How does a small helical protein hold on to a surface where oily side chains lie among charged and polar ones? It has to cover the exposed carbon without crowding it, and without cutting polar groups off from water unless it offers them a partner. The surface here belongs to YwnA, an HTH-type transcriptional regulator from Alphaproteobacteria.

Target sequence: MKRNSRLSLALHSVAHMASEPDRLRTSAEIAEHAQTNPVVVRRVLGKLRQAGILKAEKGHAGGWQLARAADRISVADIYLALDERLTPVSEDAPPRCSVEHALERRVSLIMDQAERDLIENLKGLSIAEARFPIDT

Starting binder, 65 residues: SEEFAEFIRQLVKGMPNMNPEELKETIEELERIIKDYGDELSDLQINQLETLIVIMEFFKYMRSQ

Here is the predicted structure of the unmutated complex.
Amino acid sequence: MKRNSRLSLALHSVAHMASEPDRLRTSAEIAEHAQTNPVVVRRVLGKLRQAGILKAEKGHAGGWQLARAADRISVADIYLALDERLTPVSEDAPPRCSVEHALERRVSLIMDQAERDLIENLKGLSIAEARFPIDT
Amino acid sequence: SEEFAEFIRQLVKGMPNMNPEELKETIEELERIIKDYGDELSDLQINQLETLIVIMEFFKYMRSQ
């Protein structure tokens, strides 16, 4: 039920901007379409700006737009920019017995591999290309 | 569990090549897993499934345009 994540907002915002790349869109306009508020939009899209995916024009006529062409923005770029991980990094490792530590480490290694595989597969998919399946 | 982690890994390998109907069916399967087994899943496992659902919904949306 609570899957309307920062990732969903980012992906759909970039896809909508790709359809009209020269049109600036305000945070309020994006928030209304996504049924959220402009503070959330600025926080999420700000991460995409920091990663060089979006740029923001300041002032009353300002807004968001793509910083590069849609065929040069991968789904992986967006995923990485938001730091959305399958296995969140924790600086506070839980206390470990030797058996539980070994089991947890094996699961973590599999999930780290899944994370790397996800990123690798998504690097091959630009926002422009995400509209069609990749034939194999 | 190790089996769950391997399930996630295999799903990740297959998802970029799914057409919209395959994406729809896979999303529905993941939603049923959360619904039917959610009490047996950790919060982390539920978040992992939900993250993949978001990515798959995006691919379905774009490939349906």

The binder meets the target through its helices 1 and 3. Each variant is made from, and compared with, the best design so far, called the reference. All structures and outcomes here are computed, and none is measured by experiment.

## Position 51

What is the best estimate: does T51I strengthen, weaken or preserve binding to the target?

Result: Strengthens it, by this estimate. On binder helix 3, threonine rests against target L86, while isoleucine reaches R85 as well. Trading a hydroxyl for more hydrocarbon probably suits the leucine and the carbon stem of the arginine. T51I enters the reference.

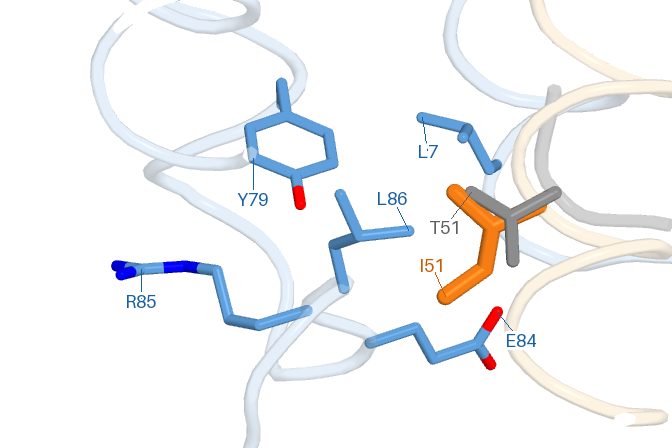
T51I near target R85 and L86, with the old side chain gray, the new one orange and target residues blue. These views use one predicted model apiece and draw its polar contacts as dashes; some don't hold up in repeat predictions, and the text doesn't count them.

## Positions 12 and 63

Are V12M and R63V together predicted to strengthen or weaken the complex?

Result: They weaken it in the model. On binder helix 1, methionine keeps valine's contact with target L118 and its backbone hydrogen bond to N121, but exchanges D117 for A114. On helix 3, V63 loses arginine's contact with target P133, and binder M62 leaves target A15 and R131. Either edit could be responsible, and neither is kept.

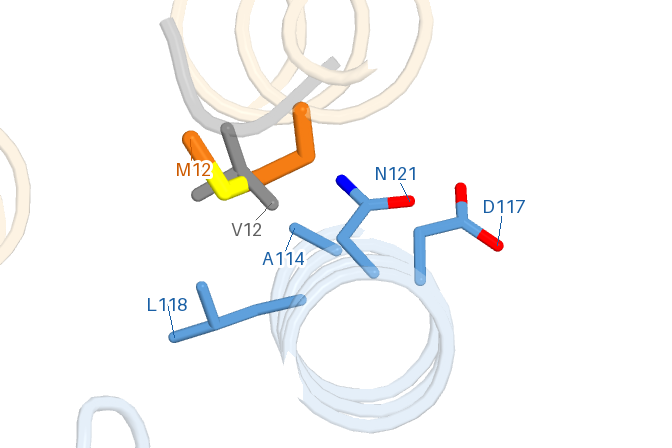
V12M beside target A114, D117, L118 and N121.

## Positions 48 and 63

Which tag fits the Q48L, R63W variant: better, worse or tie?

Result: A predicted tie. On binder helix 3, L48 gives up glutamine's hydrogen bond to the backbone of target L86, but still touches that residue and adds M111. W63 lies against target R131 instead of P133. Binder E2 and A5 lose some packing, while F4, V12 and L44 gain some. Gains and losses may cancel, and the reference stands.

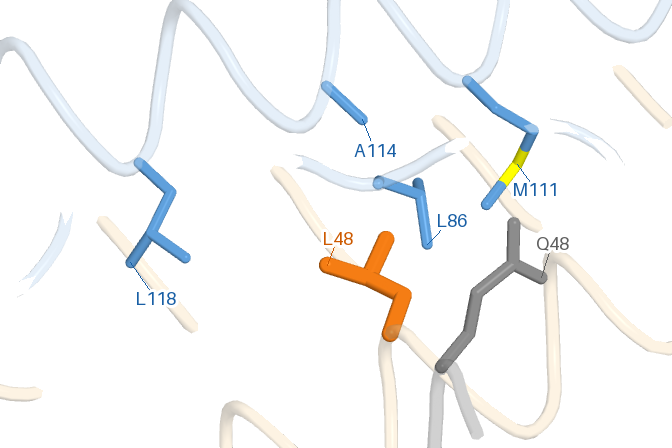
Q48L near target L86, M111, A114 and L118.

## Positions 16 and 55

Would P16N with I55K be expected to strengthen, weaken or preserve binding?

Result: Weaken it greatly, by this estimate. In the reference, binder P16 touches target N121, and I55 on helix 3 nestles among target L7, Y79, L118 and L122. The variant cannot be placed reliably on the target, so its contacts are unknown. A charge in that oily pocket is a likely cause, though losing the proline may also matter. Both edits are dropped.

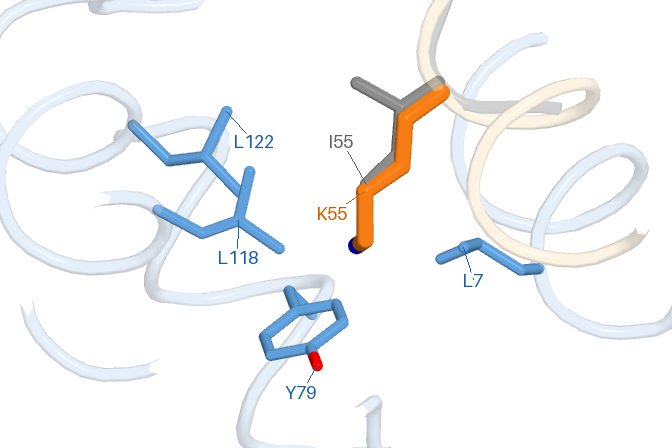
I55K near target L7, Y79, L118 and L122, with the variant laid onto the earlier design's pose.

## Position 63

Does R63K strengthen or weaken the modelled complex?

Result: Strengthens it. Lysine keeps the positive charge but loses arginine's contact with target P133 and finds no lasting partner. Binder F58 shifts from target H12 and A15 toward V75, A130 and F132, and binder Y61 leaves H12. Any benefit seems indirect, perhaps from this end of helix 3 settling differently. R63K is carried forward.

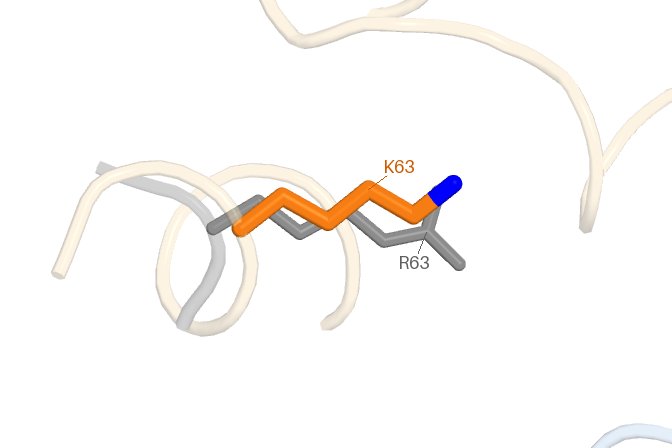
R63K, with the old binder laid onto the new pose and no target residue close enough to draw.

## Position 5

Is the A5V variant predicted to be better, worse or tied?

Result: Worse. Alanine on binder helix 1 fits against target I110 and M111, and valine touches V107 too. The added contact does not explain the decline, although a branched side chain may crowd the spot, and valine favors a helix less than alanine does. The reference keeps A5.

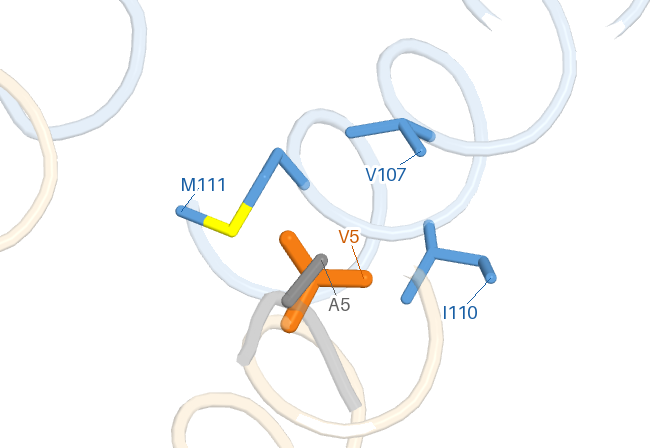
A5V against target V107, I110 and M111.

## Position 54

By the best estimate, does V54F strengthen, weaken or preserve binding?

Result: Weakens it sharply, in this prediction. Valine on binder helix 3 covers target L7 and S8, and the phenyl ring extends to N4 and L11 as well. However, binder I55 loses target L7 and Y79, and binder F59 loses L122. The ring probably props the helix away from its other partners. V54 stays.

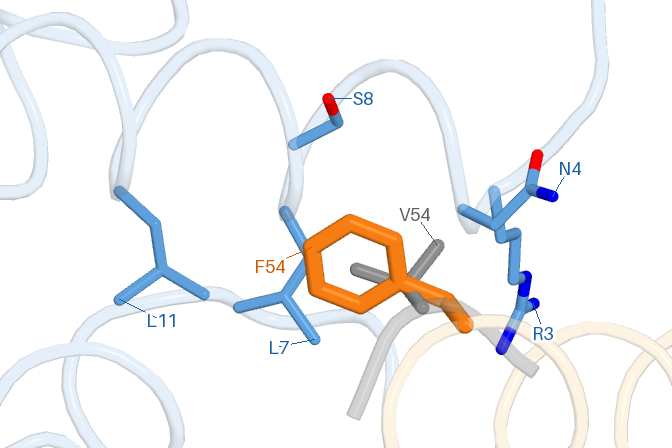
V54F among target R3, N4, L7, S8 and L11.

## Position 65

Should Q65I strengthen or weaken the predicted complex?

Result: It weakens it in the model. The binder's last residue, in a loop after helix 3, forms a hydrogen bond to the backbone of target E129. Isoleucine has no polar side-chain group and only grazes E129, so it seems to surrender that bond for little packing. The edit is set aside.

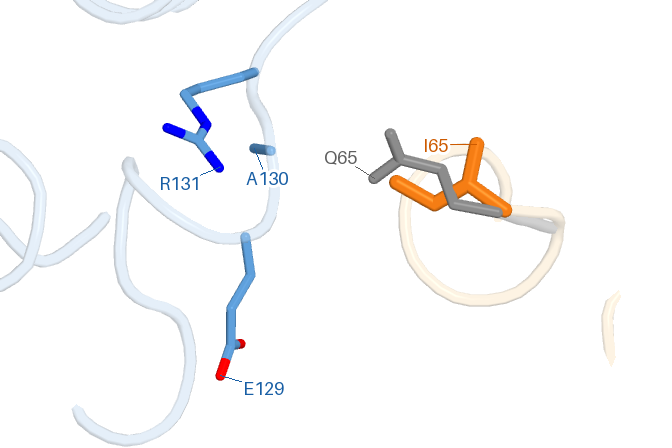
Q65I near target E129, A130 and R131.

## Position 51 with valine

Better, worse or tie: how does I51V fare in the prediction?

Result: Worse. One carbon shorter, binder V51 touches target L86 but no longer R85, just like the original threonine. This suggests that isoleucine's advantage lies in its reach, beyond simply being nonpolar. I51 remains.

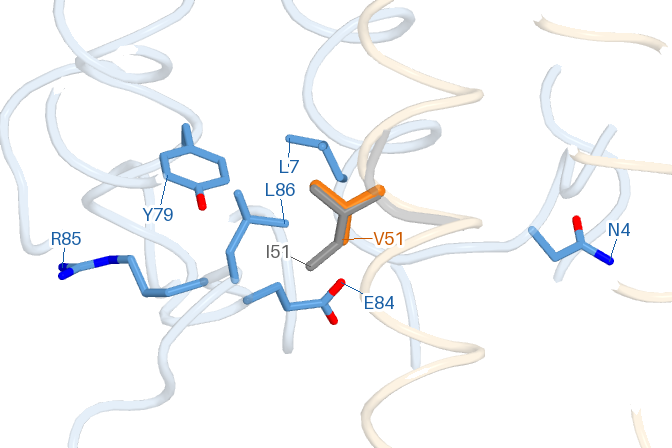
I51V beside target Y79, R85 and L86.

## Positions 48 and 55

Are Q48I and I55E estimated to strengthen, weaken or preserve binding?

Result: They weaken it greatly, by this estimate. Binder I48 loses the hydrogen bond to the target L86 backbone while adding contact with M111. E55 stays among target L7, L118 and L122 but loses Y79, and binder F59 leaves L122. Burying a carboxylate among leucines is probably costly, which fits the lysine variant, though neither charge is tested alone. The reference is unchanged.

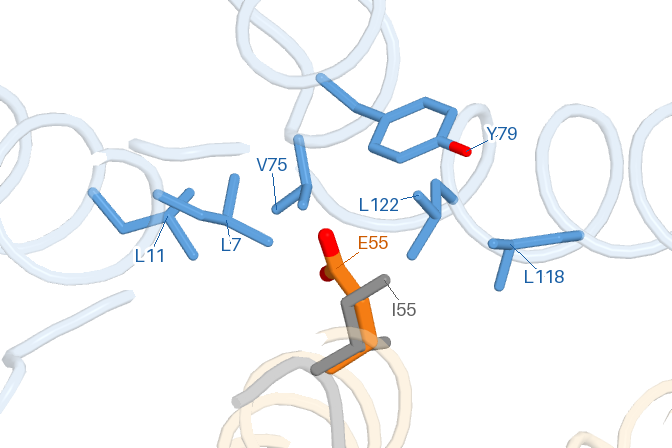
I55E among target L7, Y79, L118 and L122.

## Positions 59 and 63

Do F59Y and K63L together strengthen or weaken the computed complex?

Result: They strengthen it. On binder helix 3, Y59 keeps phenylalanine's contact with target L125 but loses L122, and L63, like lysine, has no steady partner. Binder F58 regains target A15 and loses F132, while binder M15 leaves L118. These contacts do not explain the gain, and neither edit can be credited alone. Both join the reference.

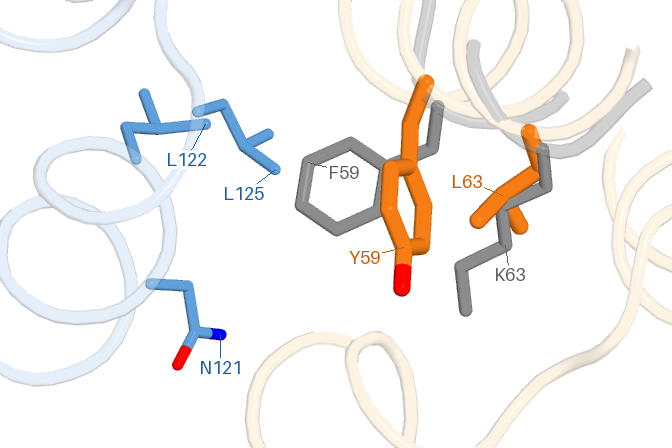
F59Y and K63L, with target N121, L122 and L125.

## Position 61

Which predicted tag does the Y61R variant earn: better, worse or tie?

Result: Better. Tyrosine, late in binder helix 3, has no consistent target contact in the reference. Arginine lies against target F132 and forms a hydrogen bond to the backbone of P133, and binder F58, M62 and Q65 also come to touch F132. A long side chain with a hydrogen-bonding tip plausibly holds this target loop against the helix. Y61R is adopted.

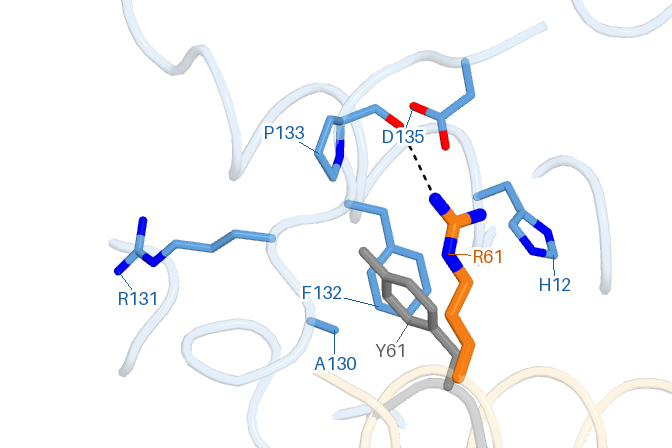
Y61R near target R131, F132 and P133.

## Position 43

What is the estimate for D43E: does it strengthen, weaken or preserve binding?

Result: Preserves it, by this estimate. Aspartate on binder helix 3 only brushes target R3, and the longer glutamate makes no lasting contact. Both carry the same charge at the rim of the interface, where little seems to be at stake. The reference keeps D43.

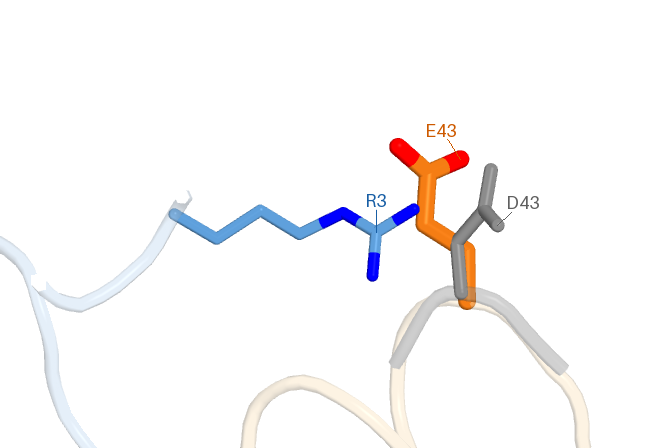
D43E near target R3.

## Positions 31 and 58

Does the pair E31D and F58V strengthen or weaken the complex in the model?

Result: Weakens it, as predicted here. On binder helix 2, D31 forms a salt bridge with target R3 that glutamate lacked. On helix 3, F58 spans target L11, H12, A15, V75, I127, A130 and F132, of which valine retains only F132. Binder L52, I55 and M62 lose contacts too. Emptying the ring's pocket probably outweighs the salt bridge, though the edits are not separated. Neither is kept.

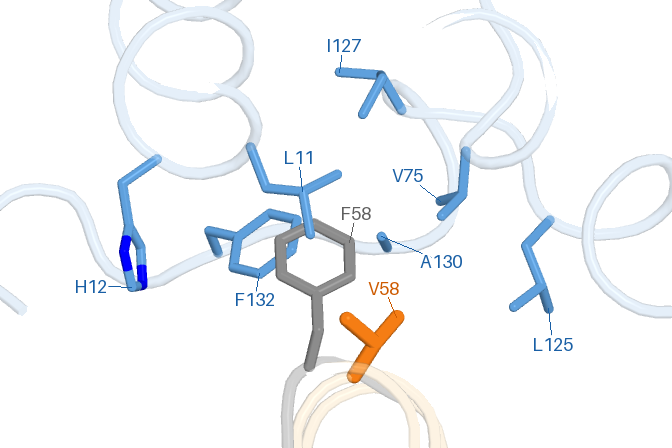
F58V amid target L11, H12, V75, I127, A130 and F132.

## Positions 12 and 59

Is the V12F, Y59W variant better, worse or tied in the prediction?

Result: Much worse. Binder F12 keeps target L118 and the backbone bond to N121, but trades D117 for L86. W59 touches target L125, as tyrosine does. Binder Q48 gains target M111, yet binder I51, L52 and I55 lose R85, L86 and Y79, respectively. One or both larger rings may displace the middle of helix 3. Both edits are discarded.

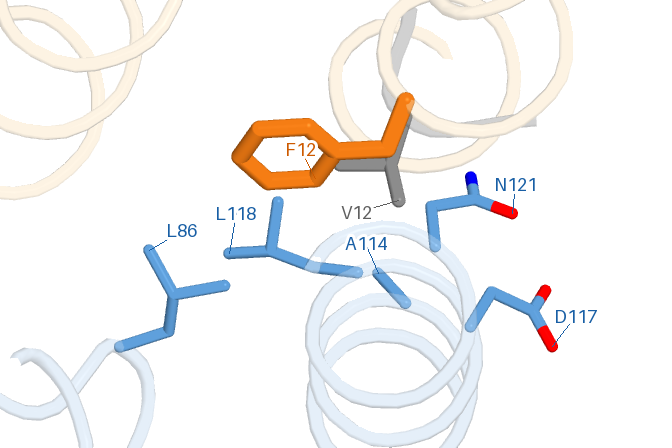
V12F near target L86, D117, L118 and N121.

## Position 58

Is F58Y expected to strengthen, weaken or preserve binding?

Result: Weaken it, by this estimate. The binder's tyrosine keeps target V75, A130 and F132 and adds L125, but leaves L11, H12, A15 and I127. Binder L52, I55 and M62 also lose packing. The hydroxyl probably fits poorly in this largely nonpolar pocket and shifts the ring. Alongside the valine variant, this points to phenylalanine's particular shape, and F58 stays.

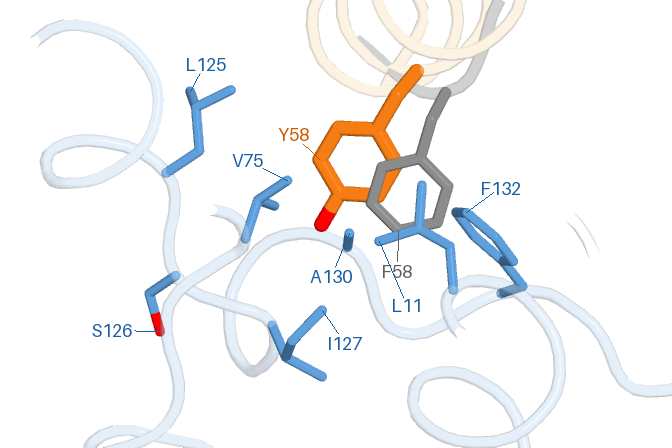
F58Y among target L11, V75, L125, I127, A130 and F132.

## Position 52

Is L52R predicted to strengthen or weaken the complex?

Result: To weaken it greatly. Leucine on binder helix 3 sits against target L86, whereas arginine merely skims A114 and L118. Binder E2, I51 and I55 also lose target I110, R85 and Y79, respectively. A long, charged side chain without an acidic partner probably disrupts this oily patch. L52 is retained.

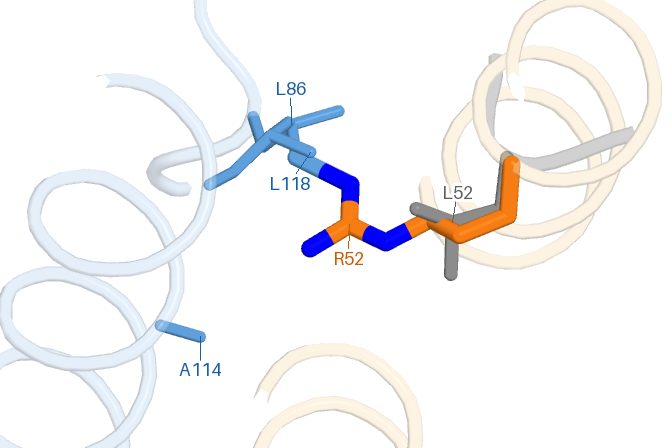
L52R near target L86, A114 and L118.

## Position 52 with alanine

How does the prediction tag L52A: better, worse or tie?

Result: Worse. Alanine no longer reaches target L86, binder I55 loses target Y79, and binder F58 loses H12 and A15. Binder Q48 gains target M111, and Q65 a hydrogen bond to the R131 backbone, but these do not compensate. Leucine's bulk seems to help seat the helix, and removing it costs less than introducing arginine. The reference keeps L52.

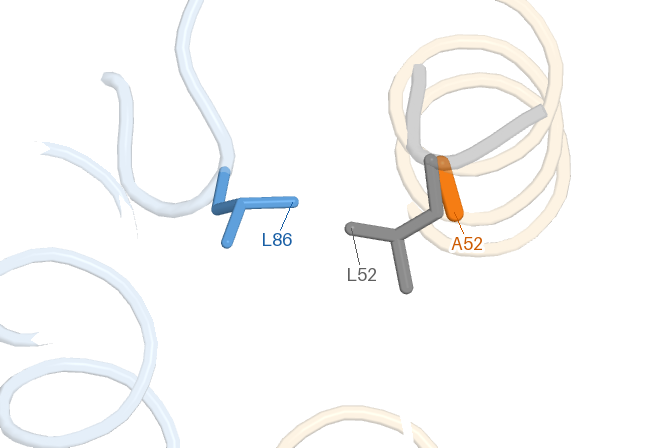
L52A beside target L86.

## The design and its target

The best design overall is the Y61R variant, which carries T51I, F59Y, Y61R and R63L (by way of lysine) relative to the start. It is predicted to bind far better than the starting design, with a confidently modelled interface.

Final sequence: SEEFAEFIRQLVKGMPNMNPEELKETIEELERIIKDYGDELSDLQINQLEILIVIMEFYKRMLSQ

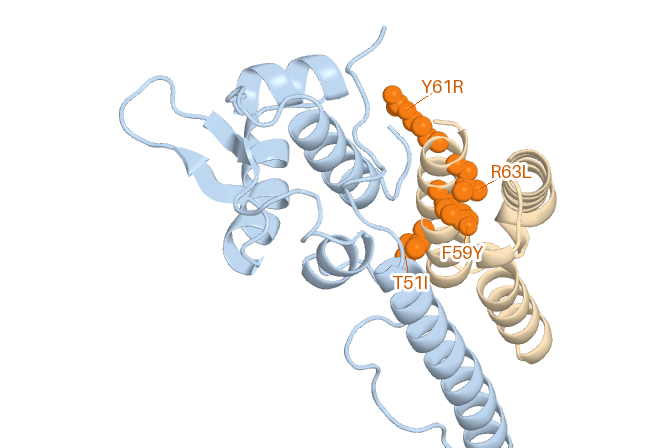
The whole final complex, with the target pale blue, the binder pale orange and side chains that differ from the start as orange spheres.

What does this target want from a binder? The predictions favor a closely fitted nonpolar face on helix 3. That means isoleucine at binder position 51 to reach target R85 and L86, leucine at 52 against L86, a compact valine at 54 over L7 and S8, isoleucine at 55 among L7, Y79, L118 and L122, and phenylalanine at 58 in the pocket around L11, V75 and F132. On helix 1, they favor a small alanine at 5 against target I110 and M111, and apparently valine at 12 beside L118, whose replacements are tested only in pairs.

At the end of the binder, the predictions favor polar side chains: arginine at 61 against target F132 and the P133 backbone, and glutamine over isoleucine at 65. Tyrosine at 59 and leucine at 63 are supported only together, and position 43 accepts either acid.

The predictions disfavor charge at binder position 52 and probably 55, extra bulk at 5 and 54, a hydroxyl on the ring at 58, and smaller side chains at 51, 52 and probably 58. Above all, they argue against buying a new contact at the cost of the neighboring residues' fit.